Shaping a nanobody against a bacterial zinc-ribbon protein

A phenylalanine on a loop is the landmark of this site on the target, a zinc-ribbon domain-containing protein from bacteria. The binder is a nanobody of 118 residues, with three binding loops called CDR1, CDR2 and CDR3.

Target sequence: MRTPAGTECRHYYEDFNRGRQTQECRLIKANTRSLPWTPPLCAKCRVPDVLRANGSPHLRLELTVRKRFGLFTALELTGYCGRHGRPVPDLMRGCEACAAED

Starting binder sequence: EVQLVESGGGLVQPGRSLTLSCAASGFTFSPTAMGWYRQAPGKQRELVAAIRGGRTYYADSVKGRFTISRDNAKNSIYLQMNSLRPEDTALYYCAALVREGYRYKDYWGQGTQVTVSS

A model of the two together, with the target as the first chain:
């Protein structure tokens, strides 16, 4: 769905039907170690860019909201290759082992 | 490489003042969140003060007594500590929250000792 920042993101969900007031990022909602998502965070989120550059079905993303230094809200993104069982240090390039097999 | 070098610690009497300095290098200074932590023997490390841009944070125990400031031309932050108390005795660390790709990484100095004693 289109995020509050105006970008398309498959992990963003909203539902205002029948008196509901739901807005969520499903990556953050699934991450129990994260602070709660808020709509302005999408403006600084790199997930849409990563998904455009790296379409692998094996890419597993973790998005985390942290409060740092008492007042700074940090949005952090990490990735993991589900097929090869290893971290993906360059999310835009993707998993090197997957690329070598193709 | 990121480097943080603290200075200005020492032994002072209660009620006196002290200024800590932290010189930074190896990262883009002006947008980076920085702060001061302290750790007393047998206690957990605690955030004392932080600064990013024009916004500041202070722990309740130091509000009104301590002031954090930053000088972008000198790549430095400072902690002005007034009305010092024995409970302010601790090792004081400079810290920086540096953006590296998609994440933030904490960097720490070696610390400077502040001892408040008669």
């Amino acid at each position: 769905m289109r995020t509050p920042a105006g970008t398309e993101c498959r992990h963003y969900y909203e539902d205002f039907n029948r008196g509901r007031q739901t807005q969520e990022c499903r990556l953050i909602k699934a991450n129990t170690r994260s602070l709660p998502w808020t709509p302005p965070l999408c403006a600084k989120c790199r997930v849409p860019d990563v998904l455009r550059a790296n379409g692998s079905p094996h890419l597993r993303l973790e998005l985390t909201v942290r409060k740092r230094f008492g007042l700074f809200t940090a949005l952090e993104l990490t990735g993991y290759c589900g097929r090869h069982g290893r971290p993906v240090p360059d999310l835009m390039r993707g998993c090197e082992a997957c690329a070598a097999e193709d | 490489e990121v480097q943080l070098v603290e200075s200005g610690g020492g032994l002072v009497q209660p009620g006196r003042s002290l200024t800590l300095s932290c010189a930074a290098s190896g990262f883009t200074f002006s947008p980076t969140a920085m702060g001061w932590y302290r750790q007393a023997p047998g206690k957990q490390r605690e955030l004392v003060a932080a600064i990013r841009g024009g916004r500041t944070y202070y722990a309740d125990s130091v509000k009104g007594r301590f002031t954090i400031s930053r000088d972008n031309a000198k790549n430095s932050i400072y902690l002005q500590m007034n009305s010092l108390r024995p409970e302010d005795t601790a090792l004081y660390y400079c810290a920086a929250l540096v953006r590296e790709g998609y994440r933030y990484k904490d960097y720490w100095g070696q610390g400077t000792q502040v001892t408040v004693s008669s």

Numbering is sequential along each chain and follows no antibody scheme. Every structure and outcome here is a computed prediction, untested by experiment.

At the start, that phenylalanine, target Phe69, lies against binder Tyr37, Leu47, Ala50, Ala95 and Leu97. CDR2 meets the neighbouring target residues Gly70 to Phe72, while CDR3 runs along a target strand from Ala74 to Thr78. Each step makes one or more swaps in the best binder so far, called the parent sequence, and is judged against it.

Would Arg99→Tyr make the binder better? Probably, yes. In CDR3, the arginine has no steady partner, while the tyrosine just brushes target Arg46. Elsewhere, binder Ala50 and Arg55 come to rest against target Leu71, and Arg55 hydrogen-bonds to its backbone. The gain may reflect this CDR2 adjustment or the removal of a positive charge near a target arginine. Tyr99 joins the parent sequence.

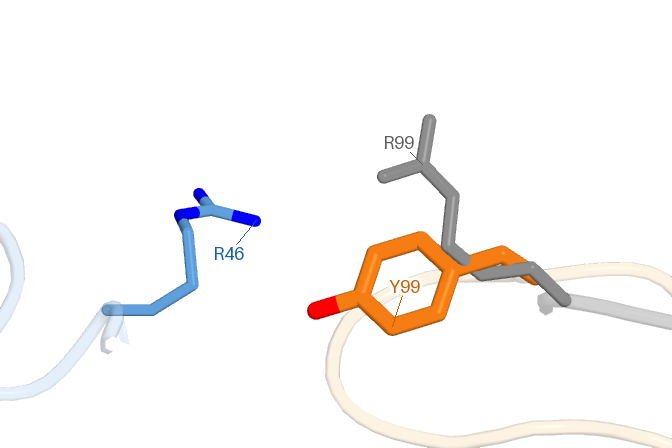
Arg99→Tyr beside target Arg46, with the old side chain in gray, the new one in orange and the target in blue. In every panel, a dashed line is a polar contact in that particular model; the discussion ignores those that don't recur across predictions.

Is predicted binding lower or higher after Leu97→Val? Lower. The CDR3 leucine touches target Arg68, Phe69 and Phe72, but valine keeps only Phe69. One carbon shorter, it seems unable to span the same surface in these surroundings, and the parent sequence stands.

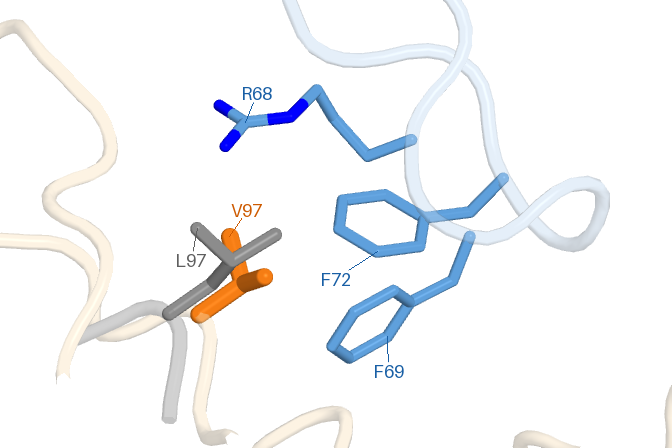
Leu97→Val with target Arg68, Phe69 and Phe72.

Would Tyr99→Asp, Arg103→Lys and Tyr104→Phe together give a stronger or a weaker candidate? Much weaker, by prediction. Among these CDR3 residues, Asp99 finds no steady contact and Lys103 still meets target Glu76. Phe104 keeps target Ala74 but loses Phe72 and Glu76, including a backbone hydrogen bond. The contacts of binder Ala50 and Arg55 with target Leu71 also vanish. No single swap can be blamed, and none is kept.

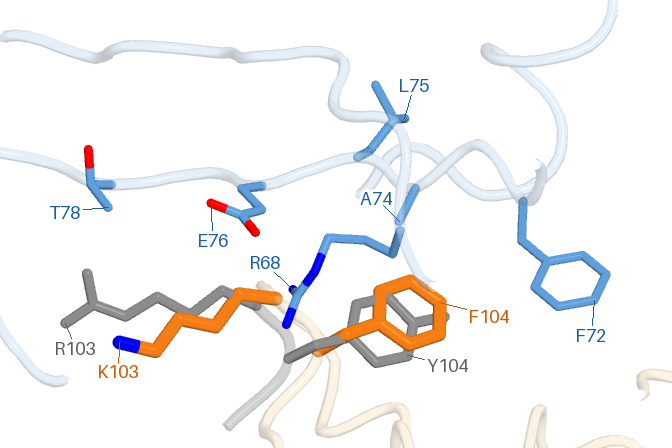
Tyr104→Phe and Arg103→Lys with target Phe72, Ala74, Glu76 and Thr78.

Could you tell me whether Tyr104→Leu improves affinity? No, predicted affinity drops. Leucine holds on to target Ala74 and reaches Arg68, but gives up Phe72, Glu76 and the backbone hydrogen bond to Glu76. Binder Tyr99 gains a hydrogen bond to the backbone of target Leu75, yet binder Leu97 leaves target Phe72, and binder Arg52 nears the like charge of target Lys44. The costs apparently outweigh the gains, and the swap is set aside.

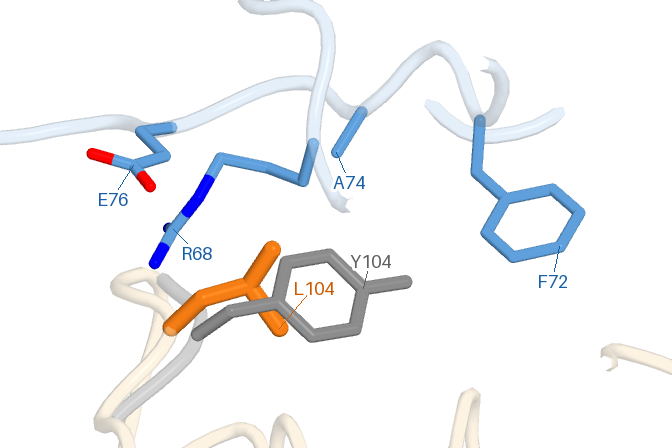
Tyr104→Leu with target Arg68, Phe72, Ala74 and Glu76.

Does Arg103→Lys alone weaken the interaction? No, the modelled interaction is essentially unaffected. Both side chains are long and positive, and both lie against the acidic target Glu76, which plausibly makes them interchangeable here. The parent sequence is unchanged.

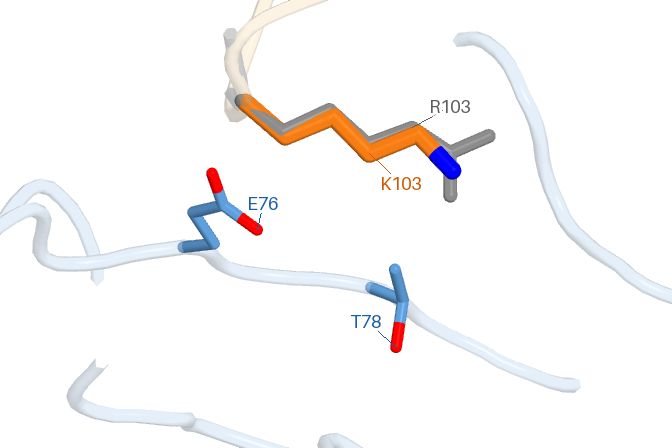
Arg103→Lys with target Glu76 and Thr78.

Is the combination of Leu97→Val, Arg103→Lys and Tyr104→Leu better, worse or a tie? Better, in the prediction. Val97 touches target Arg68 and Phe69, and Lys103 touches target Glu76 and Thr78. Leu104 lies across target Arg66, Arg68, Ala74 and Glu76, with the backbone hydrogen bond to Glu76 intact. Binder Arg52 and Tyr99 gain hydrogen bonds to the target backbone at Thr73 and Leu75, although CDR2 loses some contact with target Gly70 and Leu71.

Taken singly, two of these swaps do worse and one is neutral. Perhaps the smaller side chains at 97 and 104 together let CDR3 settle against the strand in a way neither allows alone. All three enter the parent sequence.

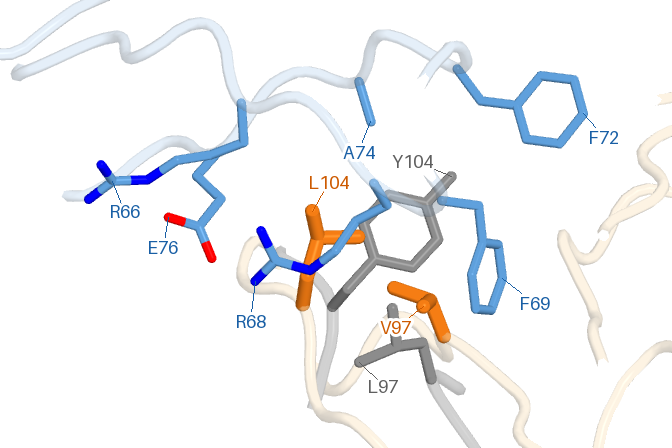
Tyr104→Leu and Leu97→Val with target Arg66, Arg68, Phe69, Phe72, Ala74 and Glu76.

Would Ala50→Trp make the binder better? Probably not; it looks far worse. This CDR2 alanine sits against target Phe69, whereas tryptophan meets target Leu71 and Phe72 instead. Binder Leu47 also loses Phe69, and binder Leu104 loses target Arg66. The large ring probably crowds the hollow that receives the phenylalanine, so Ala50 stays.

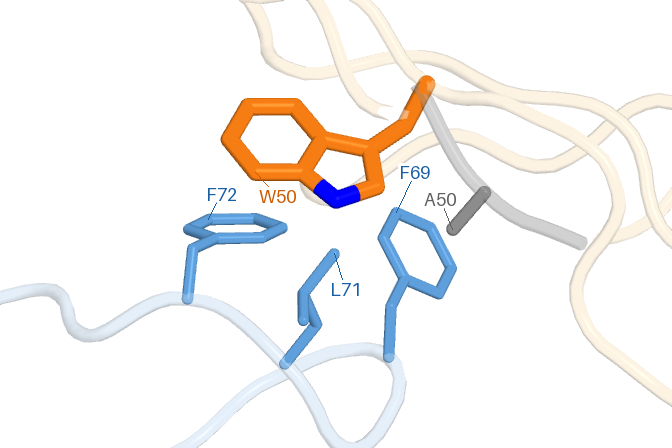
Ala50→Trp with target Phe69, Leu71 and Phe72.

Is binding expected to be lower or higher after Ala33→Gly and Asp106→Ser? Lower. In CDR1, Ala33 rests on target Phe69, which glycine only grazes. In CDR3, serine cannot replace the salt bridge from Asp106 to target Arg68. Binder Arg52 also loses its hydrogen bond, and binder Leu104 slips off target Arg66 and Ala74. Either the missing methyl group or the missing charge could be responsible, and neither swap is kept.

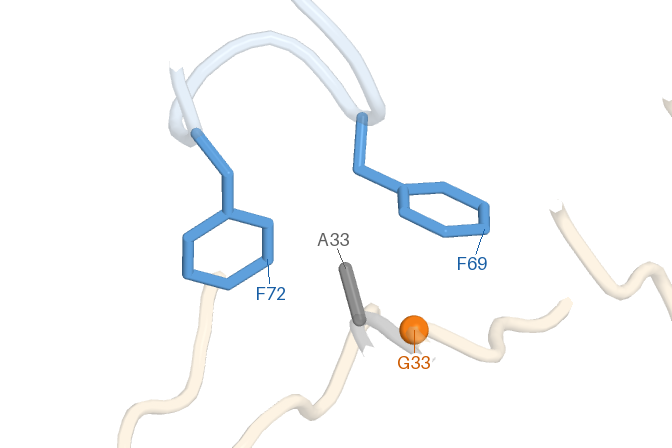
Ala33→Gly with target Phe69 and Phe72.

Would Leu104→Tyr give a stronger or a weaker candidate? Weaker, the prediction suggests. The restored tyrosine touches target Phe72 and Ala74 but lacks leucine's contacts with Arg66, Arg68 and Glu76. Hydrogen bonds to target Thr73, Leu75 and Glu76 disappear, while others form at Leu71 and Met92. Tyrosine does better alongside binder Leu97 and Arg103, and leucine alongside Val97 and Lys103, so the preference appears to depend on the neighbours. Leu104 stays.

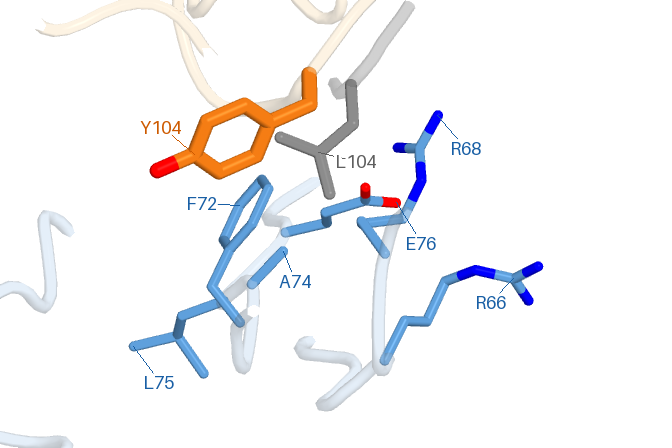
Leu104→Tyr with target Arg66, Arg68, Phe72, Ala74, Leu75 and Glu76.

May I ask whether Thr56→Leu improves affinity? No, computed affinity is steady. Either residue at this CDR2 position only skims target Leu71, so the extra hydrophobic surface probably has little to bury itself against. The parent sequence keeps Thr56.

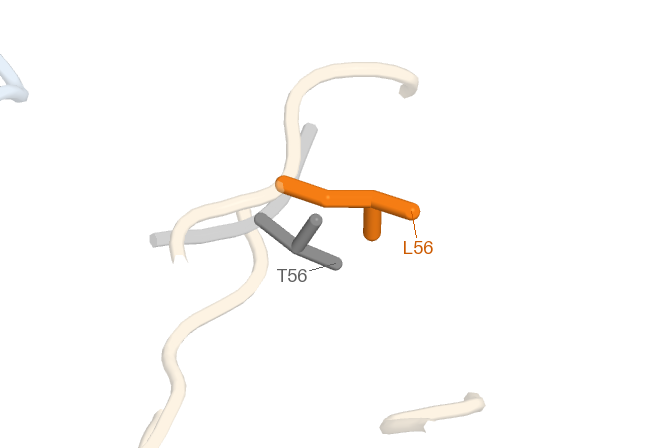
Thr56→Leu, with no target residue close enough to be drawn.

Do Ala50→Pro, Ile51→Pro and Arg55→Ile weaken the interaction? Yes, they are predicted to weaken it greatly. Within CDR2, position 50 trades target Phe69 for Leu71, Pro51 meets target Phe69 and Phe72, and Ile55 loses arginine's faint touch on Phe72. Binder Ala33 leaves target Phe69, and the contacts with target Thr73 and Arg66 are lost. Adjacent prolines restrict the backbone and remove its hydrogen-bond donors, which may distort CDR2, though this step isolates no swap. All three are dropped.

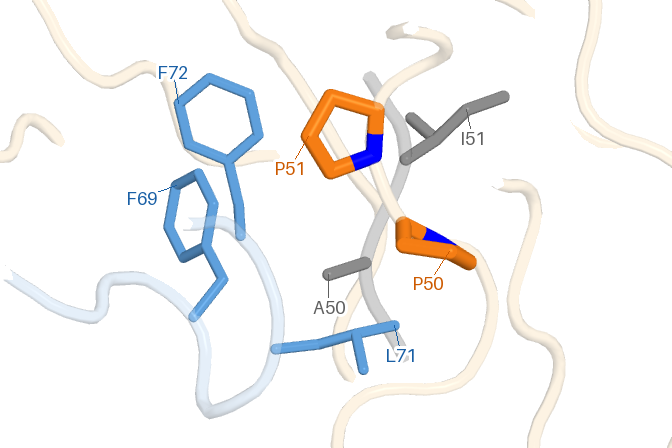
Ala50→Pro and Ile51→Pro with target Phe69, Leu71 and Phe72.

Does Gly35→Asp count as better, worse or a tie? Far worse, as modelled. The CDR1 glycine lies just within reach of target Phe69. The variant cannot be placed reliably on the target, so its contacts are unknown. A likely reason is that aspartate puts bulk and charge into the hydrophobic space around the ring. Gly35 stays.

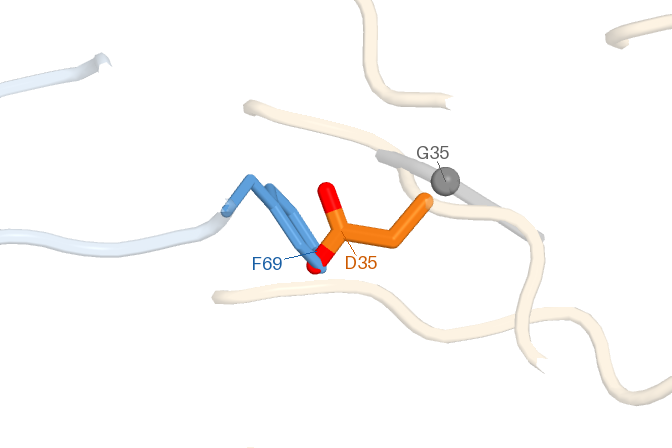
Gly35→Asp near target Phe69, with the variant laid onto the earlier design's pose.

Would Tyr102→Val make the binder better? Probably not; it looks much worse. This CDR3 tyrosine nestles among target Arg46, Val50, Leu77 and Leu91, and its backbone pairs with that of Leu77. With valine, no convincing bound arrangement emerges. A short, branched side chain presumably cannot cover the broad patch that the ring does, and Tyr102 is retained.

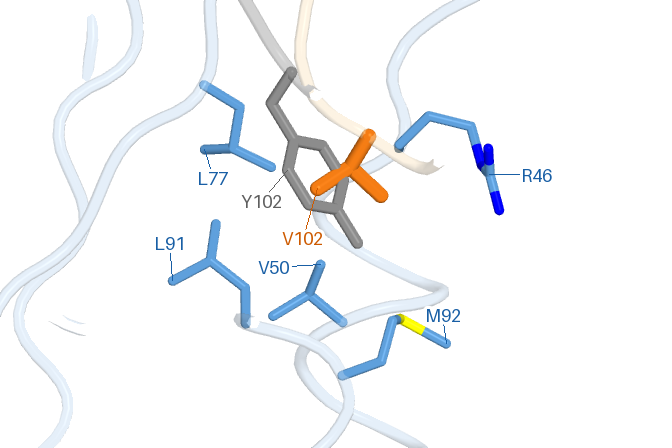
Tyr102→Val with target Arg46, Val50, Leu77, Leu91 and Met92.

Is modelled binding lower or higher after Gly101→Tyr? Much lower. Both residues merely graze target Arg46, but their CDR3 neighbours shift. Binder Tyr102 loses its backbone pairing with target Leu77 and bonds instead to the target backbone at Pro89 and Leu91. Binder Tyr99 no longer rests on target Leu75, and the hydrogen bond to target Thr73 goes too. Glycine may permit a turn that tyrosine resists, and it stays.

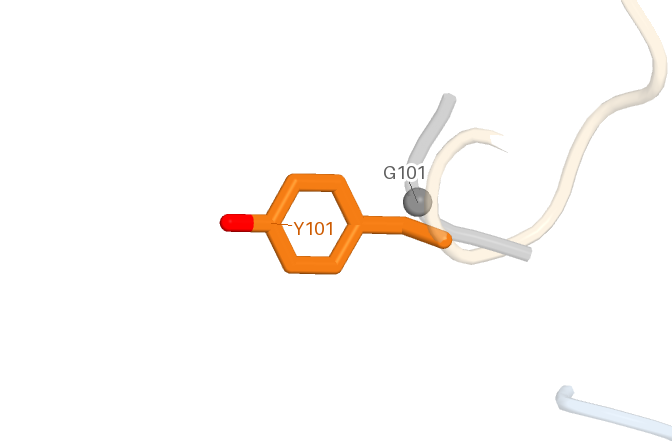
Gly101→Tyr, with the old binder laid onto the new pose and no target residue close enough to be drawn.

Would Gly53→Asp with Arg55→Thr be a stronger or a weaker candidate? Stronger, it seems from the prediction. Where glycine has no steady contact, Asp53 forms a salt bridge with target Lys44. Thr55 settles against target Phe72, which arginine hardly reaches. Both swaps also make CDR2 less positive near a target lysine, so either or both may help. The pair passes into the parent sequence.

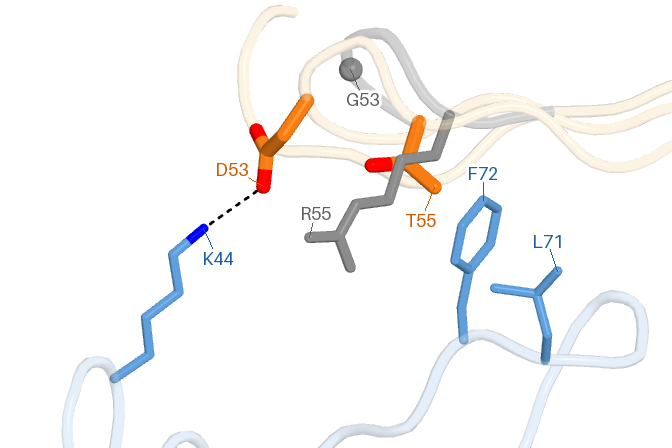
Arg55→Thr and Gly53→Asp with target Lys44, Leu71 and Phe72.

Could you say whether Tyr99→Arg improves affinity? No, predicted affinity drops sharply. Arginine keeps the hydrogen bond to the backbone of target Leu75 but loses tyrosine's packing against that residue. Binder Lys103 leaves target Glu76 and binder Leu104 leaves target Arg66, although binder Ala33 gains target Phe72. The hydrogen bond alone seems insufficient, and an uncharged ring may help seat CDR3. Tyr99 stays.

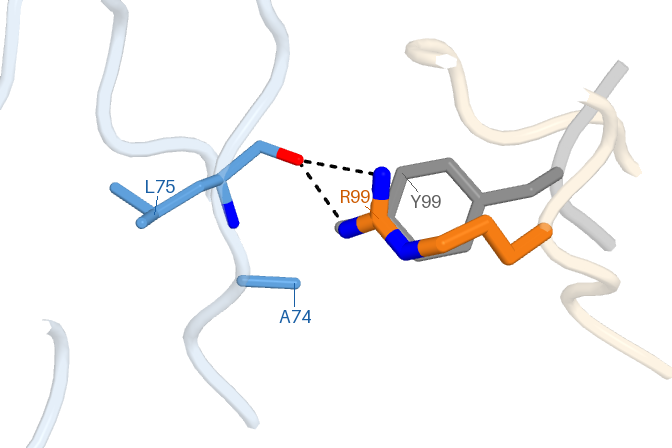
Tyr99→Arg with target Ala74 and Leu75.

Do Tyr99→Asp and Leu104→Phe weaken the interaction? Yes, the computed interaction is far weaker. In the parent sequence, Tyr99 holds target Leu75 and Leu104 spans target Arg66, Arg68, Ala74 and Glu76. The variant has no dependable position on the target, so new contacts cannot explain the result. Disturbing both supports may unseat CDR3, and neither swap is carried forward.

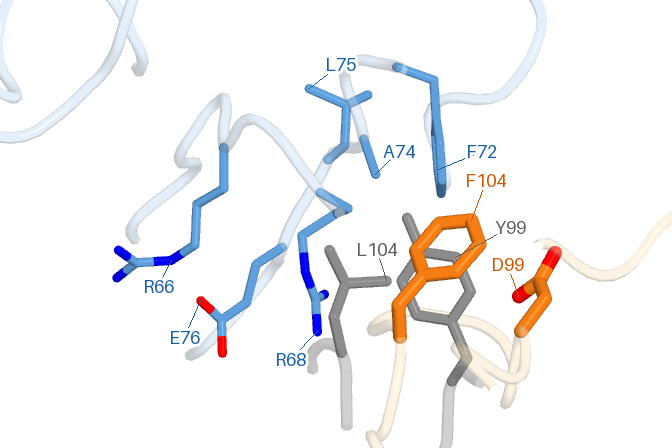
Leu104→Phe and Tyr99→Asp with target Arg66, Arg68, Phe72, Ala74, Leu75 and Glu76.

Is Tyr99→Arg with Leu104→Asn better, worse or a tie? Far worse, by prediction, with no trustworthy complex to inspect. The swaps remove the tyrosine lying on target Leu75 and put a polar amide where leucine covers target Ala74 and its neighbours. Arg99 is already very costly alone, so asparagine's share is unknown. The parent sequence stands.

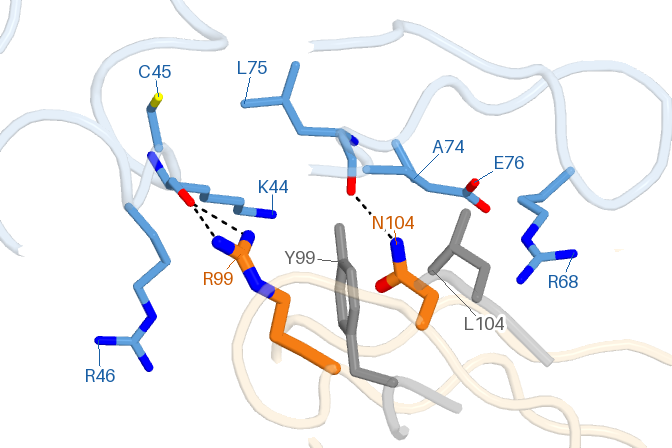
Leu104→Asn and Tyr99→Arg with target residues including Arg46, Arg68, Ala74, Leu75 and Glu76.

Which design comes out best overall? It is the one carrying Gly53→Asp, Arg55→Thr, Leu97→Val, Arg99→Tyr, Arg103→Lys and Tyr104→Leu. It is predicted to be far better than the start, with moderate confidence in its modelled interface.

Final binder sequence: EVQLVESGGGLVQPGRSLTLSCAASGFTFSPTAMGWYRQAPGKQRELVAAIRDGTTYYADSVKGRFTISRDNAKNSIYLQMNSLRPEDTALYYCAAVVYEGYKLKDYWGQGTQVTVSS

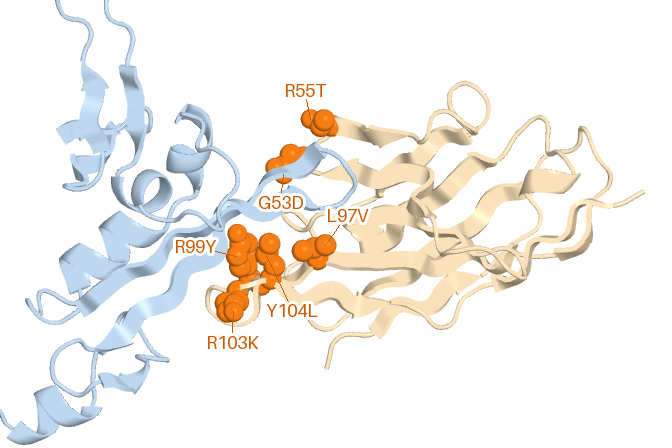
The whole final complex, with the target in pale blue, the binder in pale orange and the side chains that differ from the start as orange spheres.

What, then, does this target want from a binder? The predictions favor a roomy, uncharged hollow for target Phe69, lined by binder Ala33, Tyr37, Leu47, Ala50, Ala95 and Val97, with glycine at 35. They also favor a CDR3 that hydrogen-bonds along target Leu75 to Leu77, with tyrosines at binder positions 99 and 102 and glycine at 101. Leucine suits binder position 104 when it comes with Val97 and Lys103, so these positions are best judged together.

Around that core, the favored design pairs opposite charges: binder Asp53 with target Lys44, binder Asp106 with target Arg68, and a long positive side chain at binder 103 beside target Glu76. Binder Arg52 and Thr55 cover target Phe72. The predictions argue against bulk or charge in the phenylalanine's hollow, a large residue at 101 and the loss of either CDR3 tyrosine at 99 or 102. More tentatively, since these swaps occur only in groups, they discourage prolines at 50 and 51 and trimming Ala33 and Asp106.